# A nanobody interface on an L7Ae-family protein

The surface covered by the nanobody (VHH) consisted of a short strand near the target's N terminus, two helical stretches and their adjoining loops. The target was a ribosomal protein L7Ae/L30e/S12e/Gadd45 domain-containing protein from an Acidobacteriota bacterium, possibly represented by just one domain. Nothing was measured in the laboratory, and all structures and effects on binding were computed.

Target sequence: MTKDQAVASPETLFGFAVRARILLVGRDNIARARGRLHFVLVTEDLSANSRDEILEDFRHYPVVACYTSAELEKLLGVRNTKVVGFRKSTLAQSIYLALKEHRIHSPA

Starting nanobody: EVQLVESGGGLVQPGGSLRLSCAASGFTYSDILSSWVRQAPGKGLEWVSYIDVDGDTTNYADSVKGRFTISRDNSKNTLYLQMNSLRAEDTASYYCARLVLGDKVVLVWGQGTLVTVSS

Backbone model:
Amino acid sequence: MTKDQAVASPETLFGFAVRARILLVGRDNIARARGRLHFVLVTEDLSANSRDEILEDFRHYPVVACYTSAELEKLLGVRNTKVVGFRKSTLAQSIYLALKEHRIHSPA
Amino acid sequence: EVQLVESGGGLVQPGGSLRLSCAASGFTYSDILSSWVRQAPGKGLEWVSYIDVDGDTTNYADSVKGRFTISRDNSKNTLYLQMNSLRAEDTASYYCARLVLGDKVVLVWGQGTLVTVSS
């Protein structure tokens, strides 16, 4: 049966994110964004110490914890990456809505 | 409830042009983005082009840059793909795909329109 609509899967949303070039990969690039991100994603396989550092550094953004680094490579084509920022856009907002149950931090 | 209908496909010689249209109807959703994807016979889906909701940001696959132009007419709720300098490797079924925001984010796509580029 051919479907003509479906709830968008993470694979679909992230494929669009790559094509729309809204991704900032890694802690240094995210720091340089100067508040222009909609949210930050960290991987589940990030160490507790590293996660605490990232939450402090980027406490002014919402932060979600989802996927392993290996899963991110499959979804986004990024290697050895545990932190990704999403530039403000309607697409970033829709990805955030899909992932907000995995949110571990909301800005004050 | 949202329907997309692609049109404008057909048989064309190499070097020719076609303009694809994608009309949308049945709305309670806010648009997020629109795109064209294609599937050549026996192959997987290939992303072709992207346009944001305002039409300000566009992007293209390397294989079509300089030859294809995506555009939208929000007054007609229609997405377009102008295809120039067509090549045999452009032969595919072309689908428009839109992300829309309702209660959830939904991907909507049409049944496709066939483009055949052959001598």

Residues were numbered sequentially along each chain, without an antibody numbering scheme. In the starting model, the nanobody's CDR3 paired with the target's strand through backbone hydrogen bonds, while CDR1 and CDR2 lay against the helices. Each variant was made from the running best and compared with it.

## The Phe16 helix and the N-terminal strand

L99V was predicted to bind worse. Leu99 in CDR3 had packed against the target's Leu13 and Phe16, and with valine no reliable pose emerged. The shorter side chain may have been unable to reach across this hydrophobic patch.

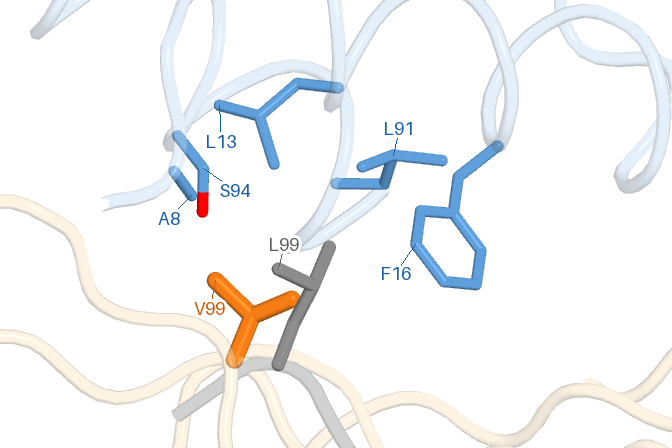
L99V near target Leu13 and Phe16, with the old side chain in gray, the new one in orange and target residues in blue. In every panel, a dashed line is a polar contact in that particular model; some don't hold up in repeat predictions, and the text doesn't count them.

Predicted affinity fell with N59L. Asn59 in CDR2 had formed a hydrogen bond to the backbone of target Arg19, which a leucine side chain cannot do. The variant could not be placed with confidence, perhaps because that polar anchor was gone.

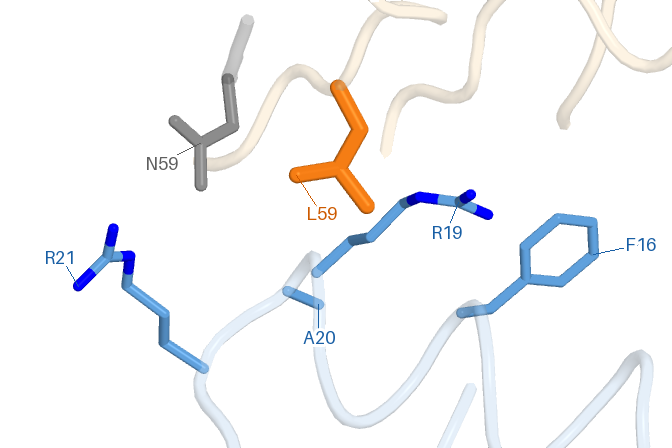
N59L beside target Arg19, Ala20 and Arg21.

The combination of Y50R and V106F ranked lower. Tyr50 in CDR2 had rested on target Ala20, and Val106 in CDR3 on target Gln5. The variant's pose was uncertain, and neither the new charge nor the bulkier ring could be blamed individually.

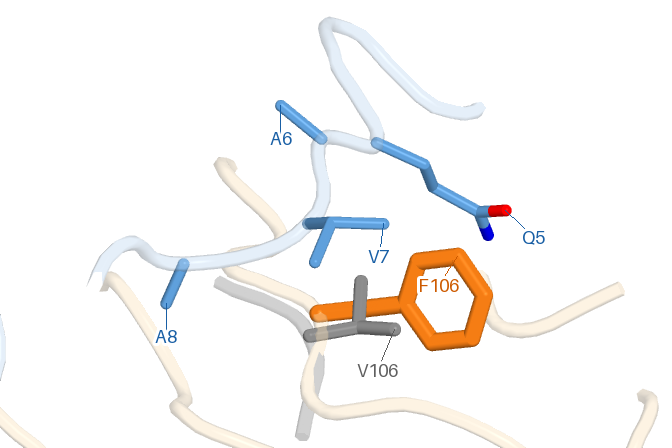
V106F along the target stretch from Gln5 to Ala8.

L107Y was expected to hurt binding. Leu107 in CDR3 had joined the backbone pairing at target Ala6 while its side chain lay against target Phe16. Tyrosine gave no dependable pose, suggesting that a larger ring with a polar tip fitted poorly between strand and helix.

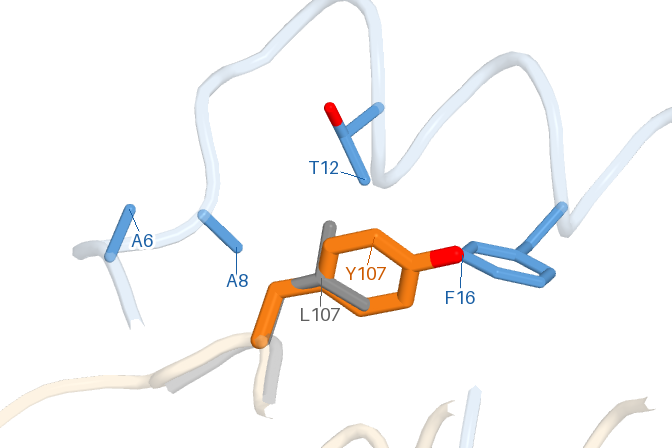
L107Y among target Ala6, Ala8, Thr12 and Phe16.

Together, L99I and V108N were computed to be unfavorable. The nanobody's Leu99 had touched target Leu13 and Phe16, and its Val108 had touched target Gln5, but the variant's placement was unresolved. Isoleucine, like valine, branches close to the backbone and may have had an unsuitable shape, although the asparagine could equally have been responsible.

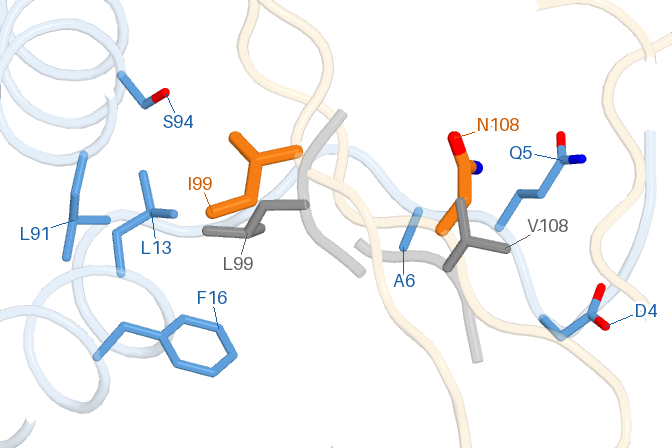
L99I and V108N with target Gln5, Leu13 and Phe16.

L33E lowered predicted affinity. Leu33 in CDR1 had sat against the target's Phe16 and Leu91, and glutamate yielded no convincing pose. Burying a carboxylate between nonpolar side chains is usually costly, which probably applied here.

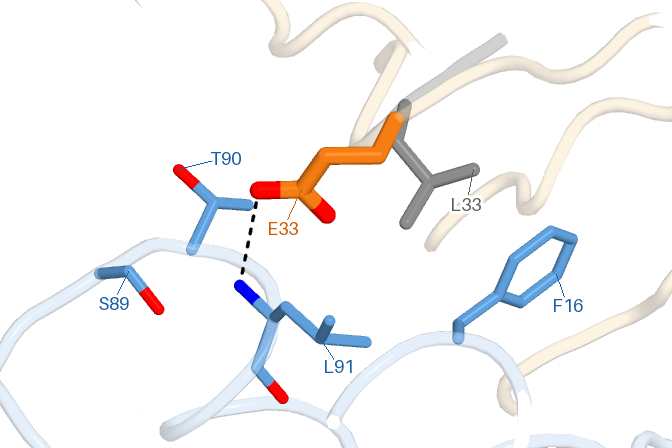
L33E next to target Phe16 and Leu91.

## The helical rim and the strand edge

The variant carrying I32V and D52F ranked far higher and became the running best. In CDR2, Asp52 had made no persistent contact, whereas Phe52 packed against target Arg19, Ala20 and Leu91. In CDR1, Ile32 had touched target Thr90 and Ser94 and made a backbone hydrogen bond to Thr90, whereas Val32 lay against target Leu91 instead.

The pose also shifted. The nanobody's Tyr50 moved from target Ala20 onto Phe16 and Arg19, and its Asp54 reached target Ser89. Its Leu33 lost touch with target Leu91, and its Trp47 with target Arg19. An aromatic ring bridging the helices was a plausible source of the gain, but the two mutations were not separated.

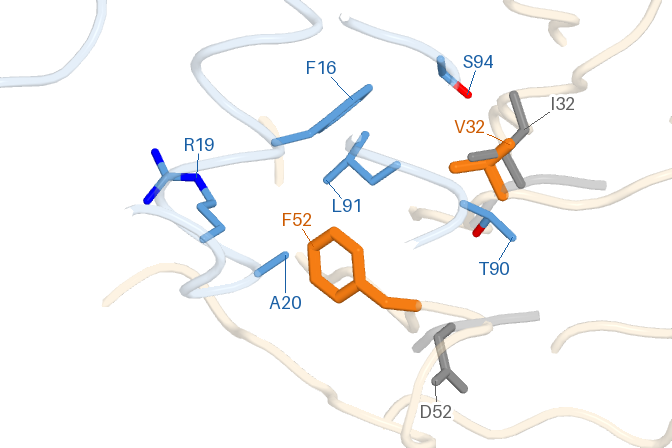
I32V and D52F with target Arg19, Ala20, Thr90 and Leu91.

S30R was predicted to bind better and was carried forward. Ser30 in CDR1 had made no lasting contact, while arginine formed a hydrogen bond to target Gln93. Its long, flexible side chain apparently reached a polar partner too distant for serine.

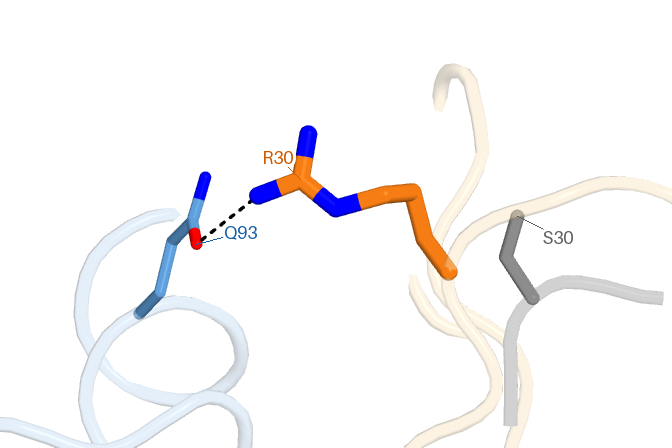
S30R with target Gln93.

Predicted affinity rose with V106L, which joined I32V, D52F and S30R in the running best. Val106 had by then been touching target Gln5 and Ala6, whereas leucine packed against target Val7. The extra length seemed to give this CDR3 residue a better hydrophobic partner on the strand.

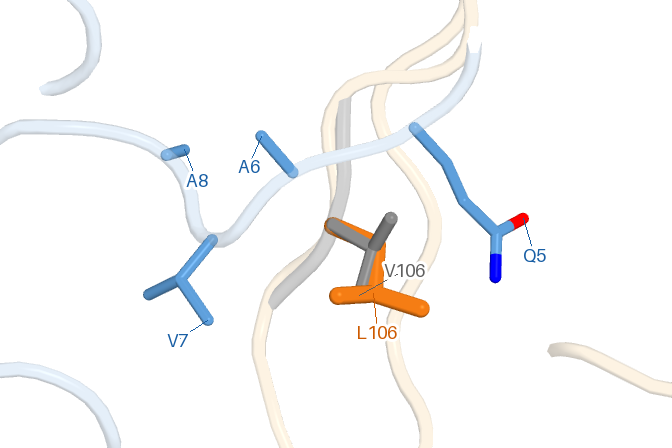
V106L alongside target Gln5, Ala6, Val7 and Ala8.

## The Phe16 patch and the contacts around Thr90

Combining Y50D and L99D was computed to be strongly unfavorable. The nanobody's Tyr50 had covered target Phe16 and Arg19, and its Leu99 had covered target Leu13 and Phe16. No trustworthy pose remained. The aspartates probably replaced nonpolar packing with poorly solvated charge, though their separate effects were unknown.

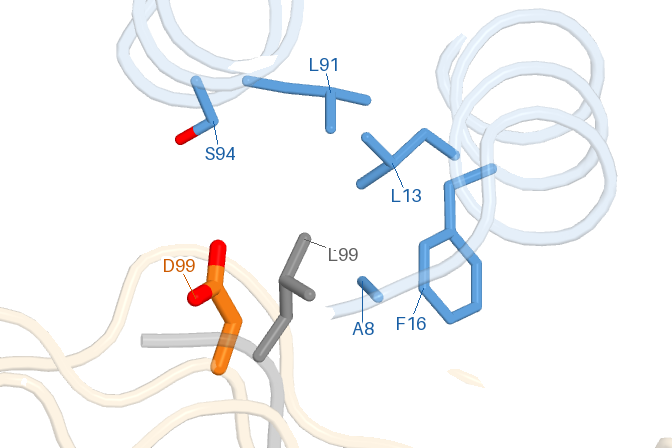
L99D, laid onto the earlier design's pose, near target Leu13 and Phe16.

D54H ranked lower. Asp54 in CDR2 had packed against target Ser89 and Thr90 and hydrogen-bonded to the backbone and side chain of Thr90. Histidine kept only the packing on Thr90, suggesting a poorer fit at this polar site. Elsewhere, the nanobody's Lys104 gained contact with target Val7, and its Leu107 lost contact with target Phe16.

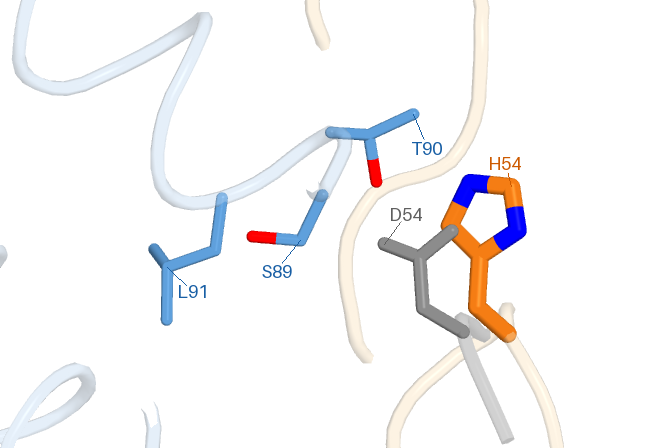
D54H beside target Ser89, Thr90 and Leu91.

V53H with L107N was predicted to bind much worse. Val53 in CDR2 had only grazed target Thr90, and histidine made no consistent contact. Asn107 preserved the backbone bond to target Ala6 but gave up leucine's packing on Phe16. The nanobody's Asn59 also lost its bond to the target Arg19 backbone, while its Val105 gained packing on target Ala8. A polar group in a hydrophobic site was a likely cause, but a contribution from V53H could not be excluded.

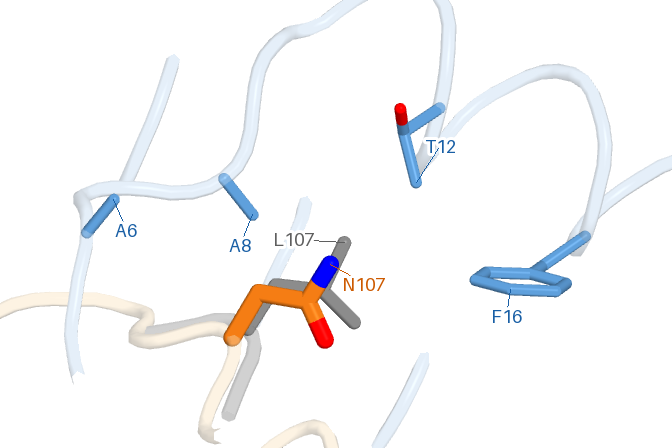
L107N with target Ala6, Ala8, Thr12 and Phe16.

R30Y was expected to hurt. The nanobody's Arg30 had lain against target Thr90 and hydrogen-bonded to Gln93, whereas tyrosine made no stable contact. The packing of nanobody Leu107 on target Phe16 also disappeared. Since neither serine nor tyrosine engaged Gln93, the site appeared to favor arginine's combination of reach and flexibility.

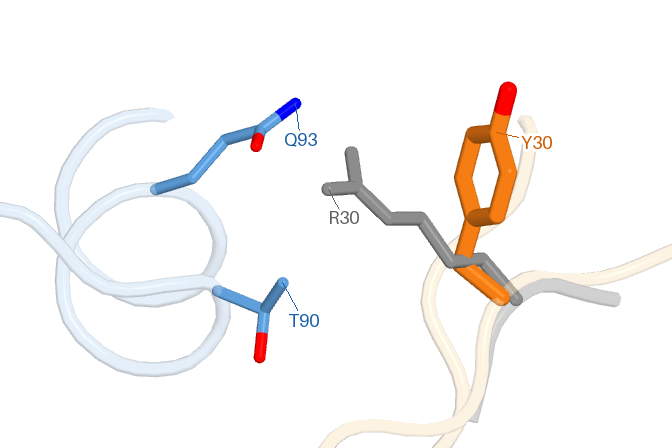
R30Y near target Thr90 and Gln93.

Predicted affinity fell sharply with L107H. Histidine retained the backbone bond to target Ala6 but not the packing on Phe16. The nanobody also lost the bond from Asn59 to the target Arg19 backbone and the contact of Tyr95 with target Met1, although its Val105 gained packing on target Ala8. Here position 107 was changed alone, so backbone pairing was evidently insufficient. Tyrosine, asparagine and histidine all added polarity where an aliphatic side chain seemed to be preferred.

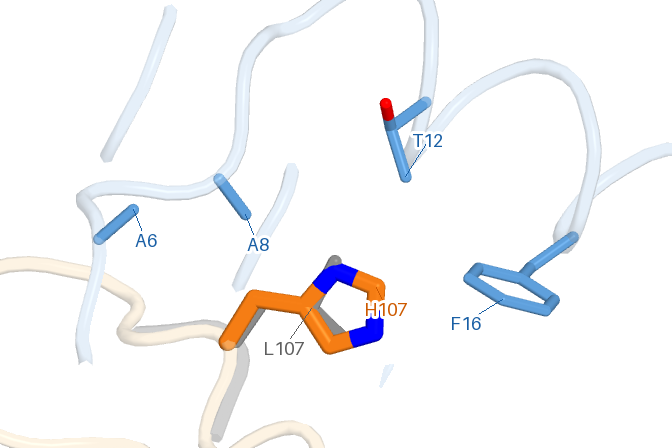
L107H amid target Ala6, Ala8, Thr12 and Phe16.

F52L ranked far lower. The nanobody's Phe52 had spanned target Arg19 and Ala20, while leucine reached only Ala20. Its Tyr50 gained packing on Ala20 and a hydrogen bond to that residue's backbone, and its Val53 settled on target Thr90, but its Leu107 left target Phe16. This single mutation suggested that hydrophobicity alone was inadequate at position 52, and that the broad ring mattered for covering Arg19.

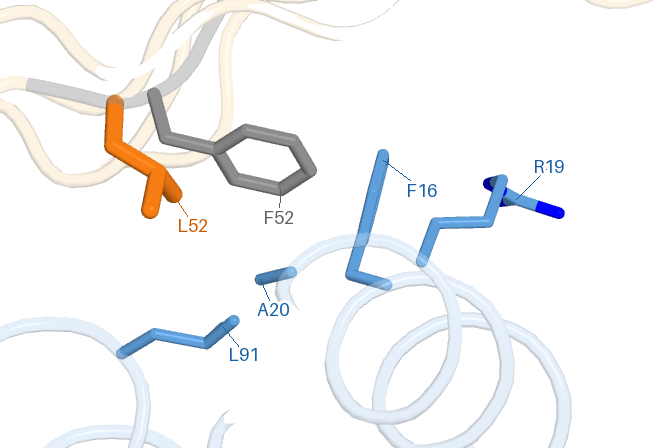
F52L with target Phe16, Arg19, Ala20 and Leu91.

L33R and Y50F together were expected to hurt greatly. The nanobody's Leu33 and Tyr50 had both contacted target Phe16, with Tyr50 also touching Arg19, and the variant had no well-defined pose. As with glutamate earlier, a charge at position 33 may have clashed with its nonpolar surroundings. The cost of removing the tyrosine hydroxyl could not be judged separately.

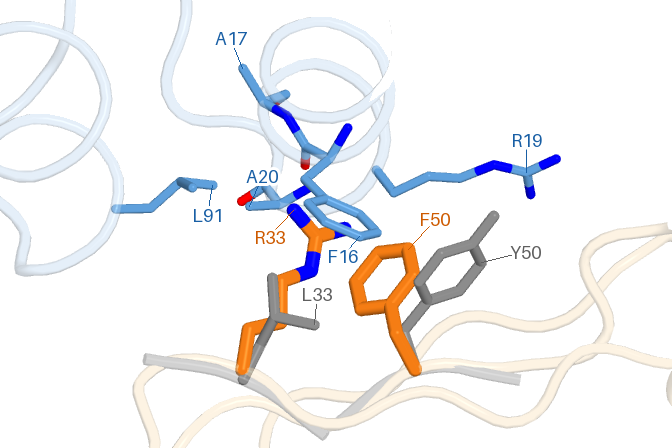
L33R and Y50F, laid onto the earlier design's pose, near target Phe16, Arg19 and Ala20.

D54Q was computed to be unfavorable. Glutamine kept aspartate's hydrogen bonds to target Thr90 and its packing on Ser89, but no longer packed on Thr90. The nanobody's Gln3 gained contact with target Lys3, and its Leu107 again lost target Phe16. These contacts did not clearly explain the result. Both histidine and glutamine are larger than aspartate and lack its negative charge, so either property could have mattered.

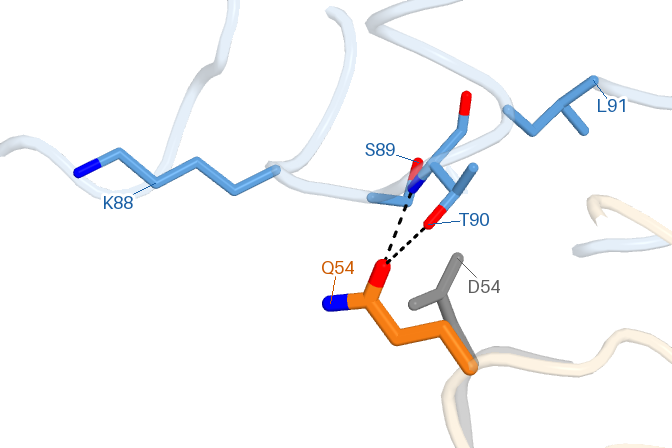
D54Q beside target Lys88, Ser89, Thr90 and Leu91.

## The whole interface

The best design overall carried S30R, I32V, D52F and V106L. It was predicted to bind far better than the starting nanobody, and its interface was modelled with confidence.

Final nanobody: EVQLVESGGGLVQPGGSLRLSCAASGFTYRDVLSSWVRQAPGKGLEWVSYIFVDGDTTNYADSVKGRFTISRDNSKNTLYLQMNSLRAEDTASYYCARLVLGDKVLLVWGQGTLVTVSS

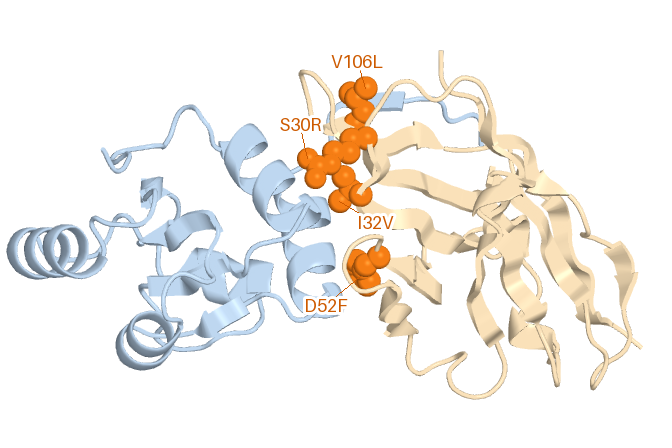
The final complex, with the target in pale blue, the nanobody in pale orange and side chains that differ from the start as orange spheres.

The predictions favored a nonpolar core around target Phe16, formed by the nanobody's Leu33, Trp47, Tyr50, Leu99 and Leu107, with leucine preferred over every replacement tried at 33, 99 and 107. Next to it, they favored an aromatic ring at nanobody position 52 over target Arg19 and Ala20, accompanied by Val32 against target Thr90 and Leu91, although valine's own contribution was never isolated. Along the strand, the nanobody's Val105, Leu107 and Trp109 paired with the backbone of target Ala8, Ala6 and Asp4, and leucine was preferred to valine at 106, against target Val7.

At the rim, the predictions favored polar side chains of suitable length on the nanobody: a long arginine at 30 for target Gln93, a short aspartate at 54 for target Thr90, and asparagine at 59 for target Arg19. They argued against placing charged or polar groups at 33, 99 or 107, shortening Leu99, replacing the Phe52 ring with leucine, enlarging Asp54, or giving up the hydrogen-bonding side chains at 30 and 59.